The target was a heavy metal-associated (HMA) domain from Pentapetalae.

Target sequence: MEKQKIVVKVSMNSDKKTQKALQIAVGVSVESASFVGSDKDQIAVTGEGIDSVELTTLLRKKVGYTELVSVGPVEQSLT

Starting nanobody, numbered sequentially along the chain: QVQLQESGGGLVQAGGSLRLSCAASGRTATIPLRGWFRQAPGTEREFVAAIIWFLGKTYYADSVKGRFTISIDKAKNTVYLQMNSLKPEDTAVYYCAASYSISPNAPYDYWGQGTQVTVSS

Computed backbone of the complex, before any changes:
């Protein structure tokens, strides 16, 4: 199975919440995580076998409002 | 949105120590990865060390393991590179860098201006 990319939008209205969101993202079996989006209010994670329900549930419980934006194969750059 | 400013470079004798500082300003909570690169004249820029800001995981180039230590001061929004047992081959311009990604191999999104480190034999 190829890598998956999951993007979530998370309400991170403090530096503490921003750190916690990243800690949670790293904690679910990911190969990488990054802040994305023009406002950097989304987190992209990539890896194999990522449980998107677990990720969103933990973020909602420990950080704030969380919306699953996308799930799919890693987007291939045209470069 | 993020600015990085290095300081602490200078001239030091082989075997000596130096501590570099990189102060960050702006939306720094979104740059979890902070690192140091270096470039000597006529060479490509090379990775030295990185730290995931609030997770504490560190990475080092093989050439500096055991001699250099990367660390953070959250109150000052500053990352340090403690360089011990310096060798003439450590002579380079040292750059602070930061990334939106946690991968040390991913592209870095922000760079400082560089600070010169010169190690005399």

All structures and binding effects here were predicted by computation, and none was measured experimentally.

The first variant changed the nanobody's W to M at position 53 and Y to E at position 100. W53, in CDR2, had grazed target Q19, while Y100, in CDR3, lay against target F35 and K40 and hydrogen-bonded to F35 backbone to backbone. Predicted affinity was far lower, and no reliable complex emerged. Losing the aromatic cover over F35 may have contributed.

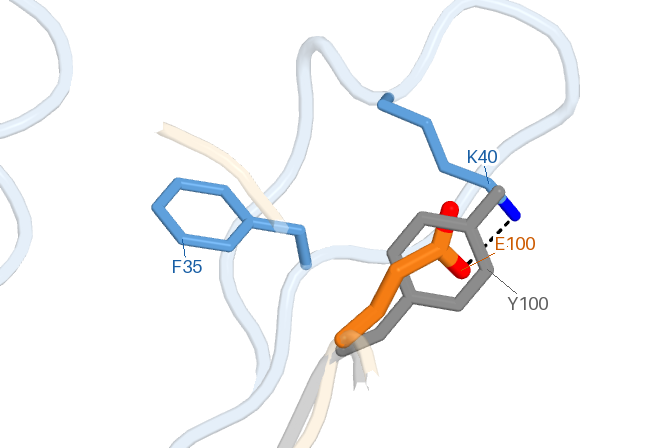
Y to E at position 100 near F35 and K40, with the old side chain gray, the new one orange and target residues blue. These views use one predicted model apiece and draw its polar contacts as dashes; the text follows the consensus of the predictions, so the two can differ.

The starting design next received A to Y at position 29, T to N at 30 and Y to R at 100. In CDR1, A29 had rested on target D15 and T18, and T30 shared target F35 and K40 with Y100. Computed binding went down sharply. The binder could not be placed with confidence; arginine may have been unwelcome beside the positively charged K40.

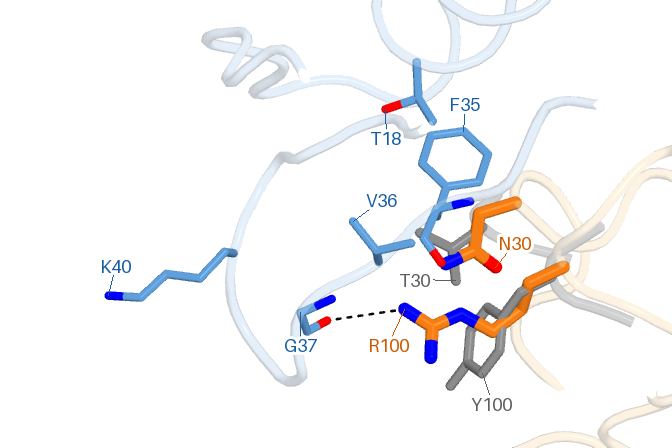
Y to R at position 100 and T to N at 30, with target T18, F35 and K40.

Another variant combined R to L at position 27, W to K at 53 and F to Y at 54. R27 had hydrogen-bonded to the backbone of target D39, and F54 sat on target Q19, which W53 only brushed. It ranked lower. Y54 kept the Q19 contact, but L27 and K53 made no lasting contact. Leucine's side chain cannot donate a hydrogen bond, which plausibly explained part of the drop.

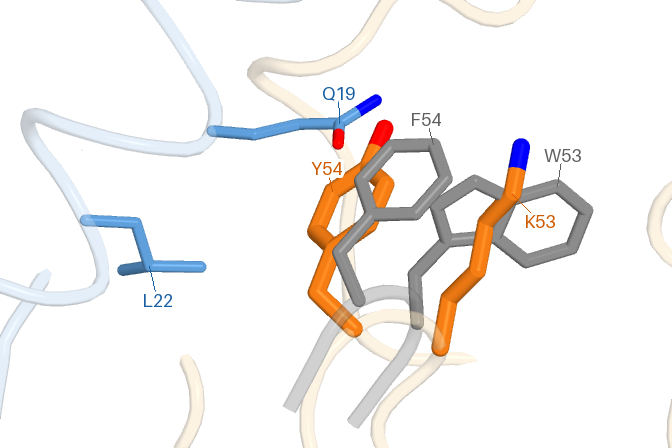
F to Y at position 54 and W to K at 53, with target Q19 and L22.

Y to F at position 100 was paired with I to E at 102. Near Y100's site on target F35, I102 had nestled against target L22, V26, S32 and A33, with a backbone hydrogen bond to A33. The result was a large predicted loss, without a dependable pose. Burying a charge on this largely nonpolar patch seemed a likelier cause than removing tyrosine's hydroxyl.

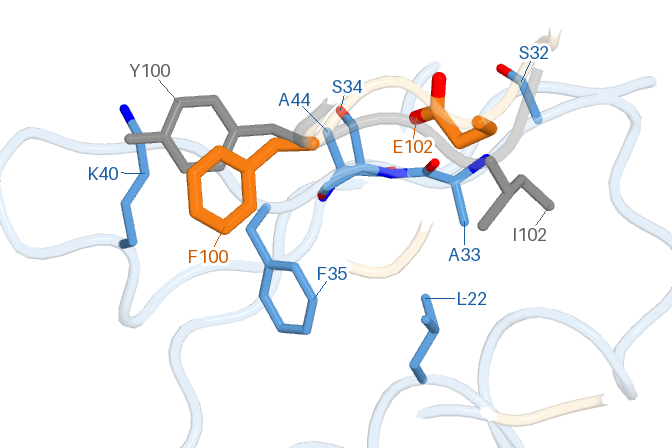
I to E at position 102 and Y to F at 100, overlaid on the earlier design's pose, with target L22, A33 and F35.

Y to G at position 100 and I to L at 102 altered the same pair, whose backbones bonded to F35 and A33 on a target strand. These mutations were expected to hurt badly, and the binding geometry was uncertain. Glycine removed the ring and may have loosened the stretch of CDR3 that paired with that strand.

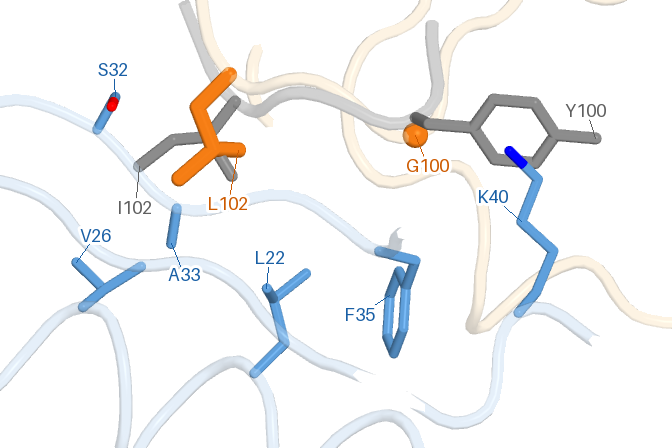
I to L at position 102 and Y to G at 100, with target L22, V26, A33 and F35.

A to F at position 29 and L to F at 55 replaced residues that met the target's helix, A29 at D15 and T18 and L55 at V26. Computed binding went down. F55 spread across target L22, Q23 and V26, while F29 kept D15 but lost T18. Broader contact did not rescue the pair, perhaps because the rings fitted poorly against the helix.

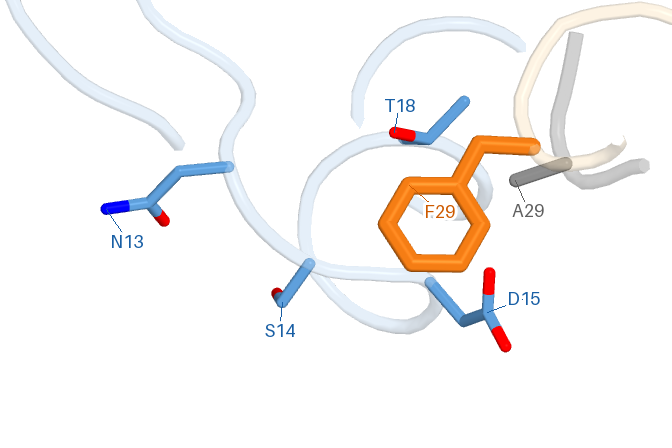
A to F at position 29, with target N13, S14, D15 and T18.

The next mutations were P to L at position 32 and I to L at 102. P32 had touched target L22 and F35, and I102 also leaned on L22. This variant ranked far lower and yielded no trustworthy pose. A bulkier residue at 32 and a differently branched one at 102 may have crowded that area.

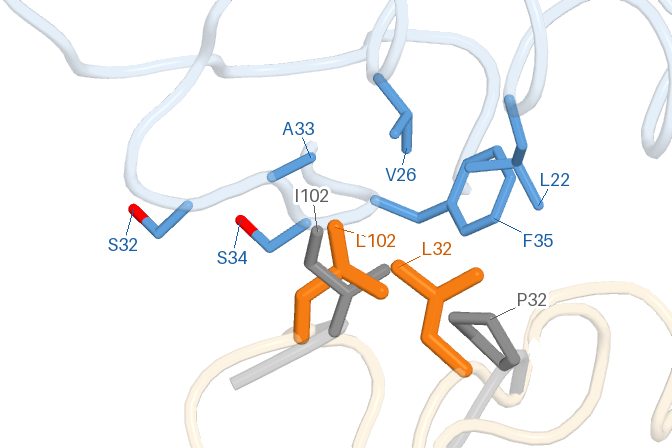
I to L at position 102 and P to L at 32, with target L22, V26 and F35.

L to V at position 55 came with Y to R at 100, changing the residues that covered target V26 and the F35/K40 patch, respectively. Predicted affinity was much lower. No convincing complex formed, as with the earlier arginine at 100, although the shorter valine could also have weakened the contact with V26.

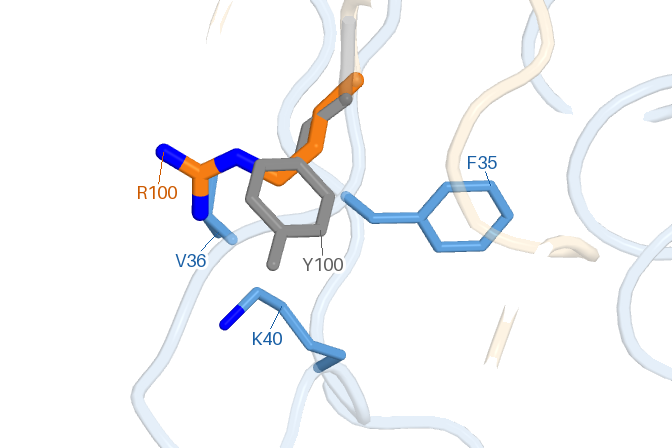
Y to R at position 100, with target F35, V36 and K40.

T to I at position 30, P to A at 32 and F to V at 54 were made together. T30 had contacted target F35 and K40, P32 target L22 and F35, and F54 target Q19. The variant gave a predicted gain and became the current lead. I30 retained its predecessor's partners, A32 only skimmed L22, and V54 met L22 and Q23. Isoleucine may have better suited the F35 ring and the hydrocarbon stem of K40, and valine the helix surface, but their contributions could not be separated.

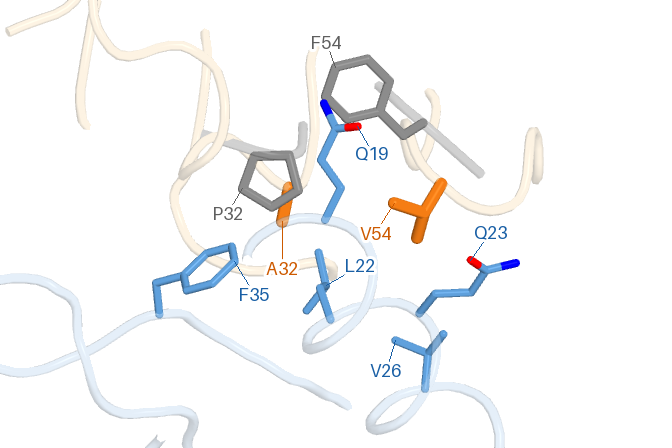
F to V at position 54 and P to A at 32, with target Q19, L22, Q23 and F35.

On this lead came A to H at position 29, A to M at 32 and S to V at 101. A29 had adjoined target D15 and T18, A32 lightly touched target L22, and S101 lay on target S34. Computed binding fell steeply, leaving no credible pose. Each replacement was larger, suggesting a shortage of room.

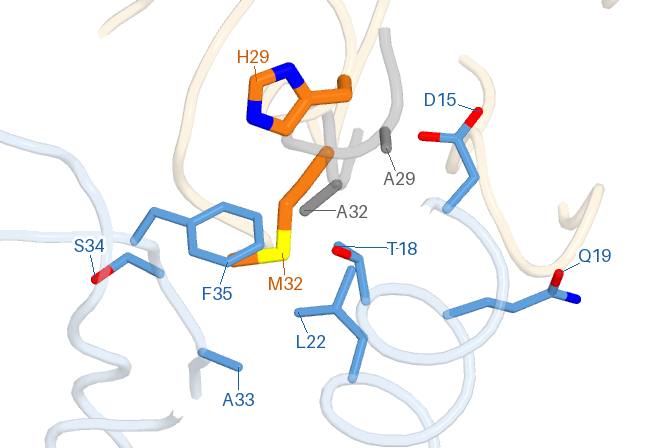
A to H at position 29 and A to M at 32, with target D15, T18, L22 and F35.

Y to Q at position 100 was tried with I to T at 102. In the current lead, Y100 covered target F35 and K40 and also had a backbone hydrogen bond to target S34; I102 still occupied the patch around target L22 and V26. Predicted affinity was lower. Both new residues kept the strand pairing and added hydrogen bonds to the target backbone, and the binder's A32 settled onto L22. However, Q100 lost the F35 packing and the S34 bond, and T102 packed only against A33. The added bonds apparently did not offset these losses.

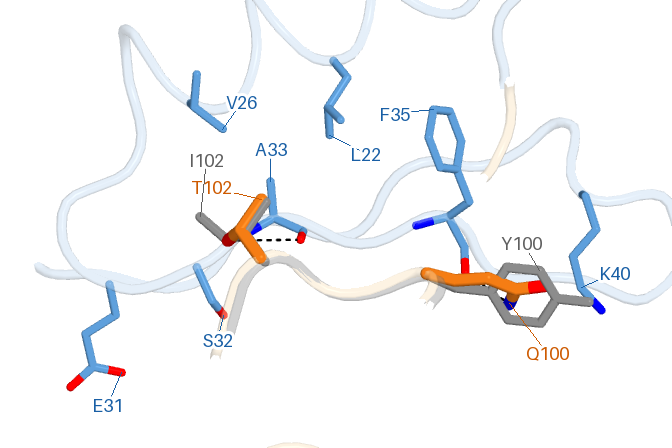
I to T at position 102 and Y to Q at 100, with target L22, V26, A33 and F35.

A further variant carried Y to W at position 100, I to L at 102 and S to G at 103. Y100 and I102 had held the target strand at F35 and A33, while S103 grazed target S32. It ranked far below the current lead. W100 kept F35 and K40 but lost the S34 bond, L102 packed only on V26, and G103 brushed E31 and S32. The binder's S101 gained a hydrogen bond to S34, while its V54 left Q23. CDR3 probably sat less snugly.

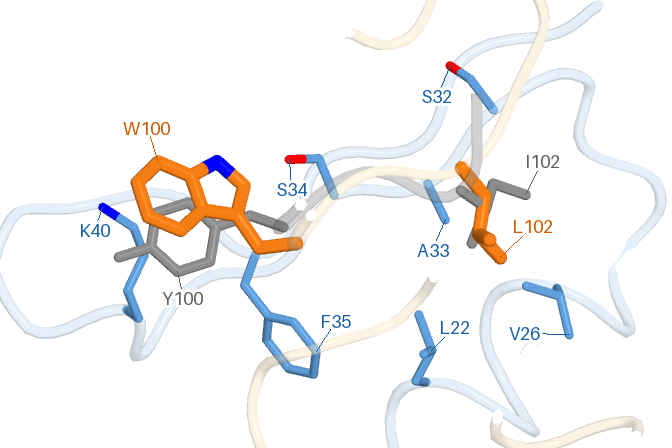
I to L at position 102 and Y to W at 100, with target L22, V26, A33 and F35.

A to S at position 29, L to M at 55 and I to L at 102 altered the contacts with target D15 and T18, V26, and the patch from L22 to A33, respectively. A large predicted loss followed. Yet S29 added hydrogen bonds to D15 and, through its backbone, Q19; M55 kept V26; and L102 lost only S32. These contacts did little to explain the drop, though leucine at 102 had repeatedly accompanied poor results.

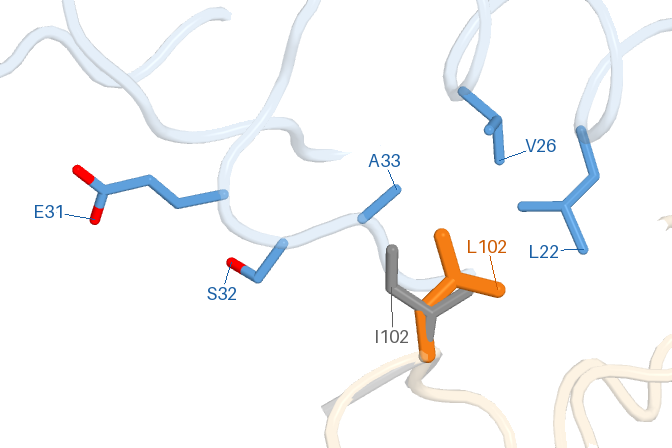
I to L at position 102, with target L22, V26, S32 and A33.

A to H at position 29 and W to H at 53 replaced the alanine on target D15 and T18 and the tryptophan skirting target Q19. The pair was expected to hurt binding. H29 kept its packing and hydrogen-bonded to D15, but H53 had no persistent contact and the binder's V54 lost Q23. Tryptophan may have supported the shape of CDR2.

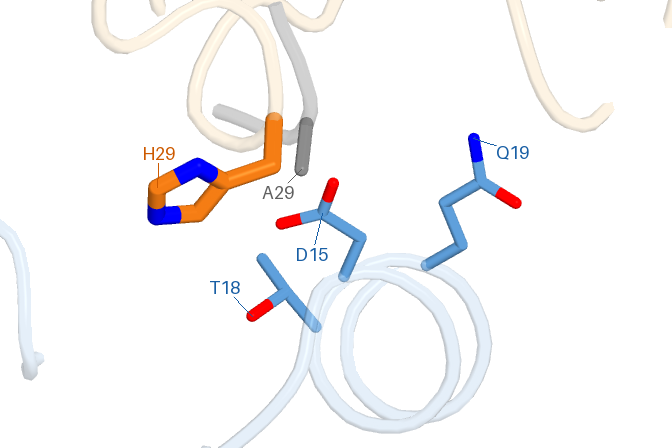
A to H at position 29, with target D15, T18 and Q19.

T to P at position 58 accompanied I to T at 102. T58, in CDR2, had no regular contact with the target, whereas I102 touched L22, V26, S32 and A33. Computed binding went up, and this variant became the current lead. P58 also stayed clear of the target. T102 gave up packing on all but A33, kept the backbone pairing and added a hydrogen bond to that residue's backbone. Threonine, beta-branched like isoleucine, probably suited the strand geometry. Its earlier setback may have reflected the accompanying Q100, although an indirect benefit from P58 remained possible here.

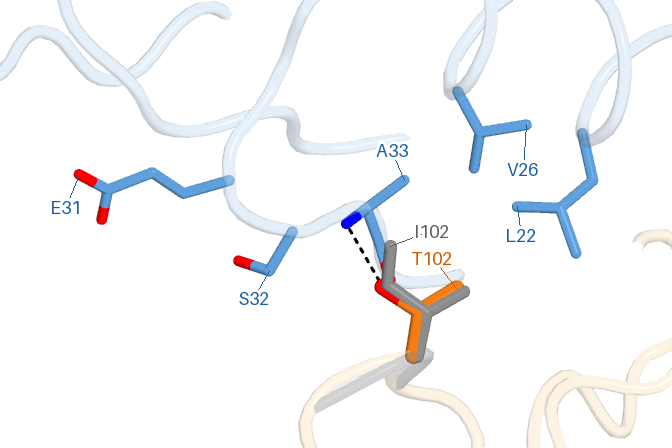
I to T at position 102, with target L22, V26, S32 and A33.

That lead received A to S at position 29, L to G at 55 and T to L at 102. A29 had touched target D15 and T18 with a backbone bond to Q19, L55 covered target V26, and T102 bonded to target A33. Predicted affinity was far lower. S29 added a bond to D15, and the binder's L102 and A32 both packed on L22, with L102 also reaching V26. But G55 lost contact, threonine's extra bond vanished, and Y100 lost its bond to S34. Weaker strand pairing and the missing side chain at 55 probably outweighed the additions.

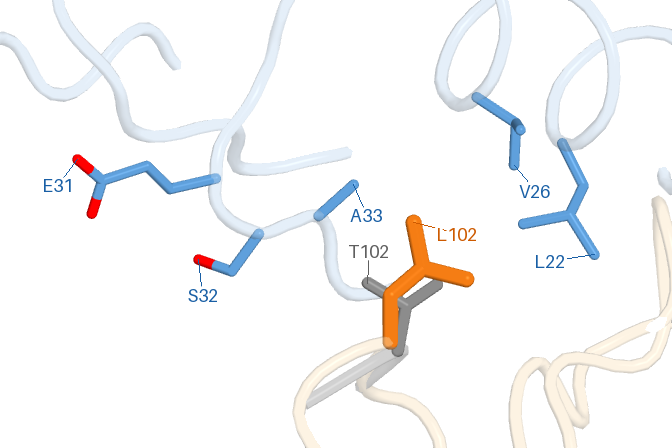
T to L at position 102, with target L22, V26, S32 and A33.

The best design overall carried T to I at position 30, P to A at 32, F to V at 54, T to P at 58 and I to T at 102. It ranked far higher than the start, with a confidently predicted interface.

Final sequence: QVQLQESGGGLVQAGGSLRLSCAASGRTAIIALRGWFRQAPGTEREFVAAIIWVLGKPYYADSVKGRFTISIDKAKNTVYLQMNSLKPEDTAVYYCAASYSTSPNAPYDYWGQGTQVTVSS

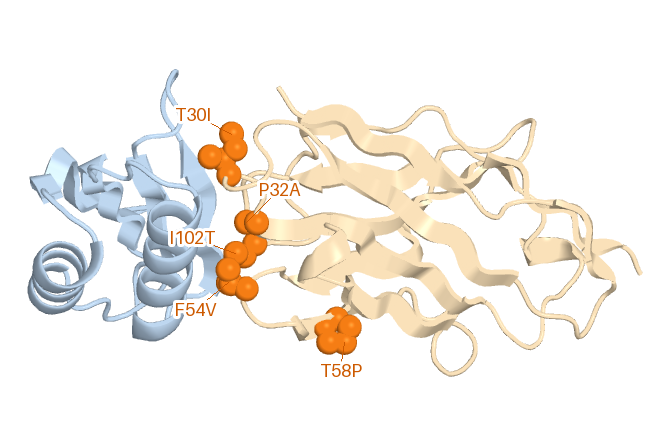
The whole final complex, with the target pale blue, the binder pale orange and side chains that differ from the start as orange spheres.

The predictions favored a binder whose CDR3 paired with the target strand from A33 to F35. That meant tyrosine at 100, covering F35 and K40, and a beta-branched residue at 102, with threonine in the best design. Every variant that replaced Y100, or put leucine or glutamate at 102, ranked lower, though always alongside other mutations.

Around that core, the predictions favored nonpolar binder side chains: I30 on target F35 and K40, V54 on Q19 and L22, and L55 on V26. They also supported small alanines at 29 and 32, keeping R27 for its bond to the backbone of target D39, and keeping W53 despite its slight contact. Choices to avoid were charges at 100 or 102, bulk at 29 or 32, and hydrogen bonds to target D15 from position 29, which never came with a predicted gain.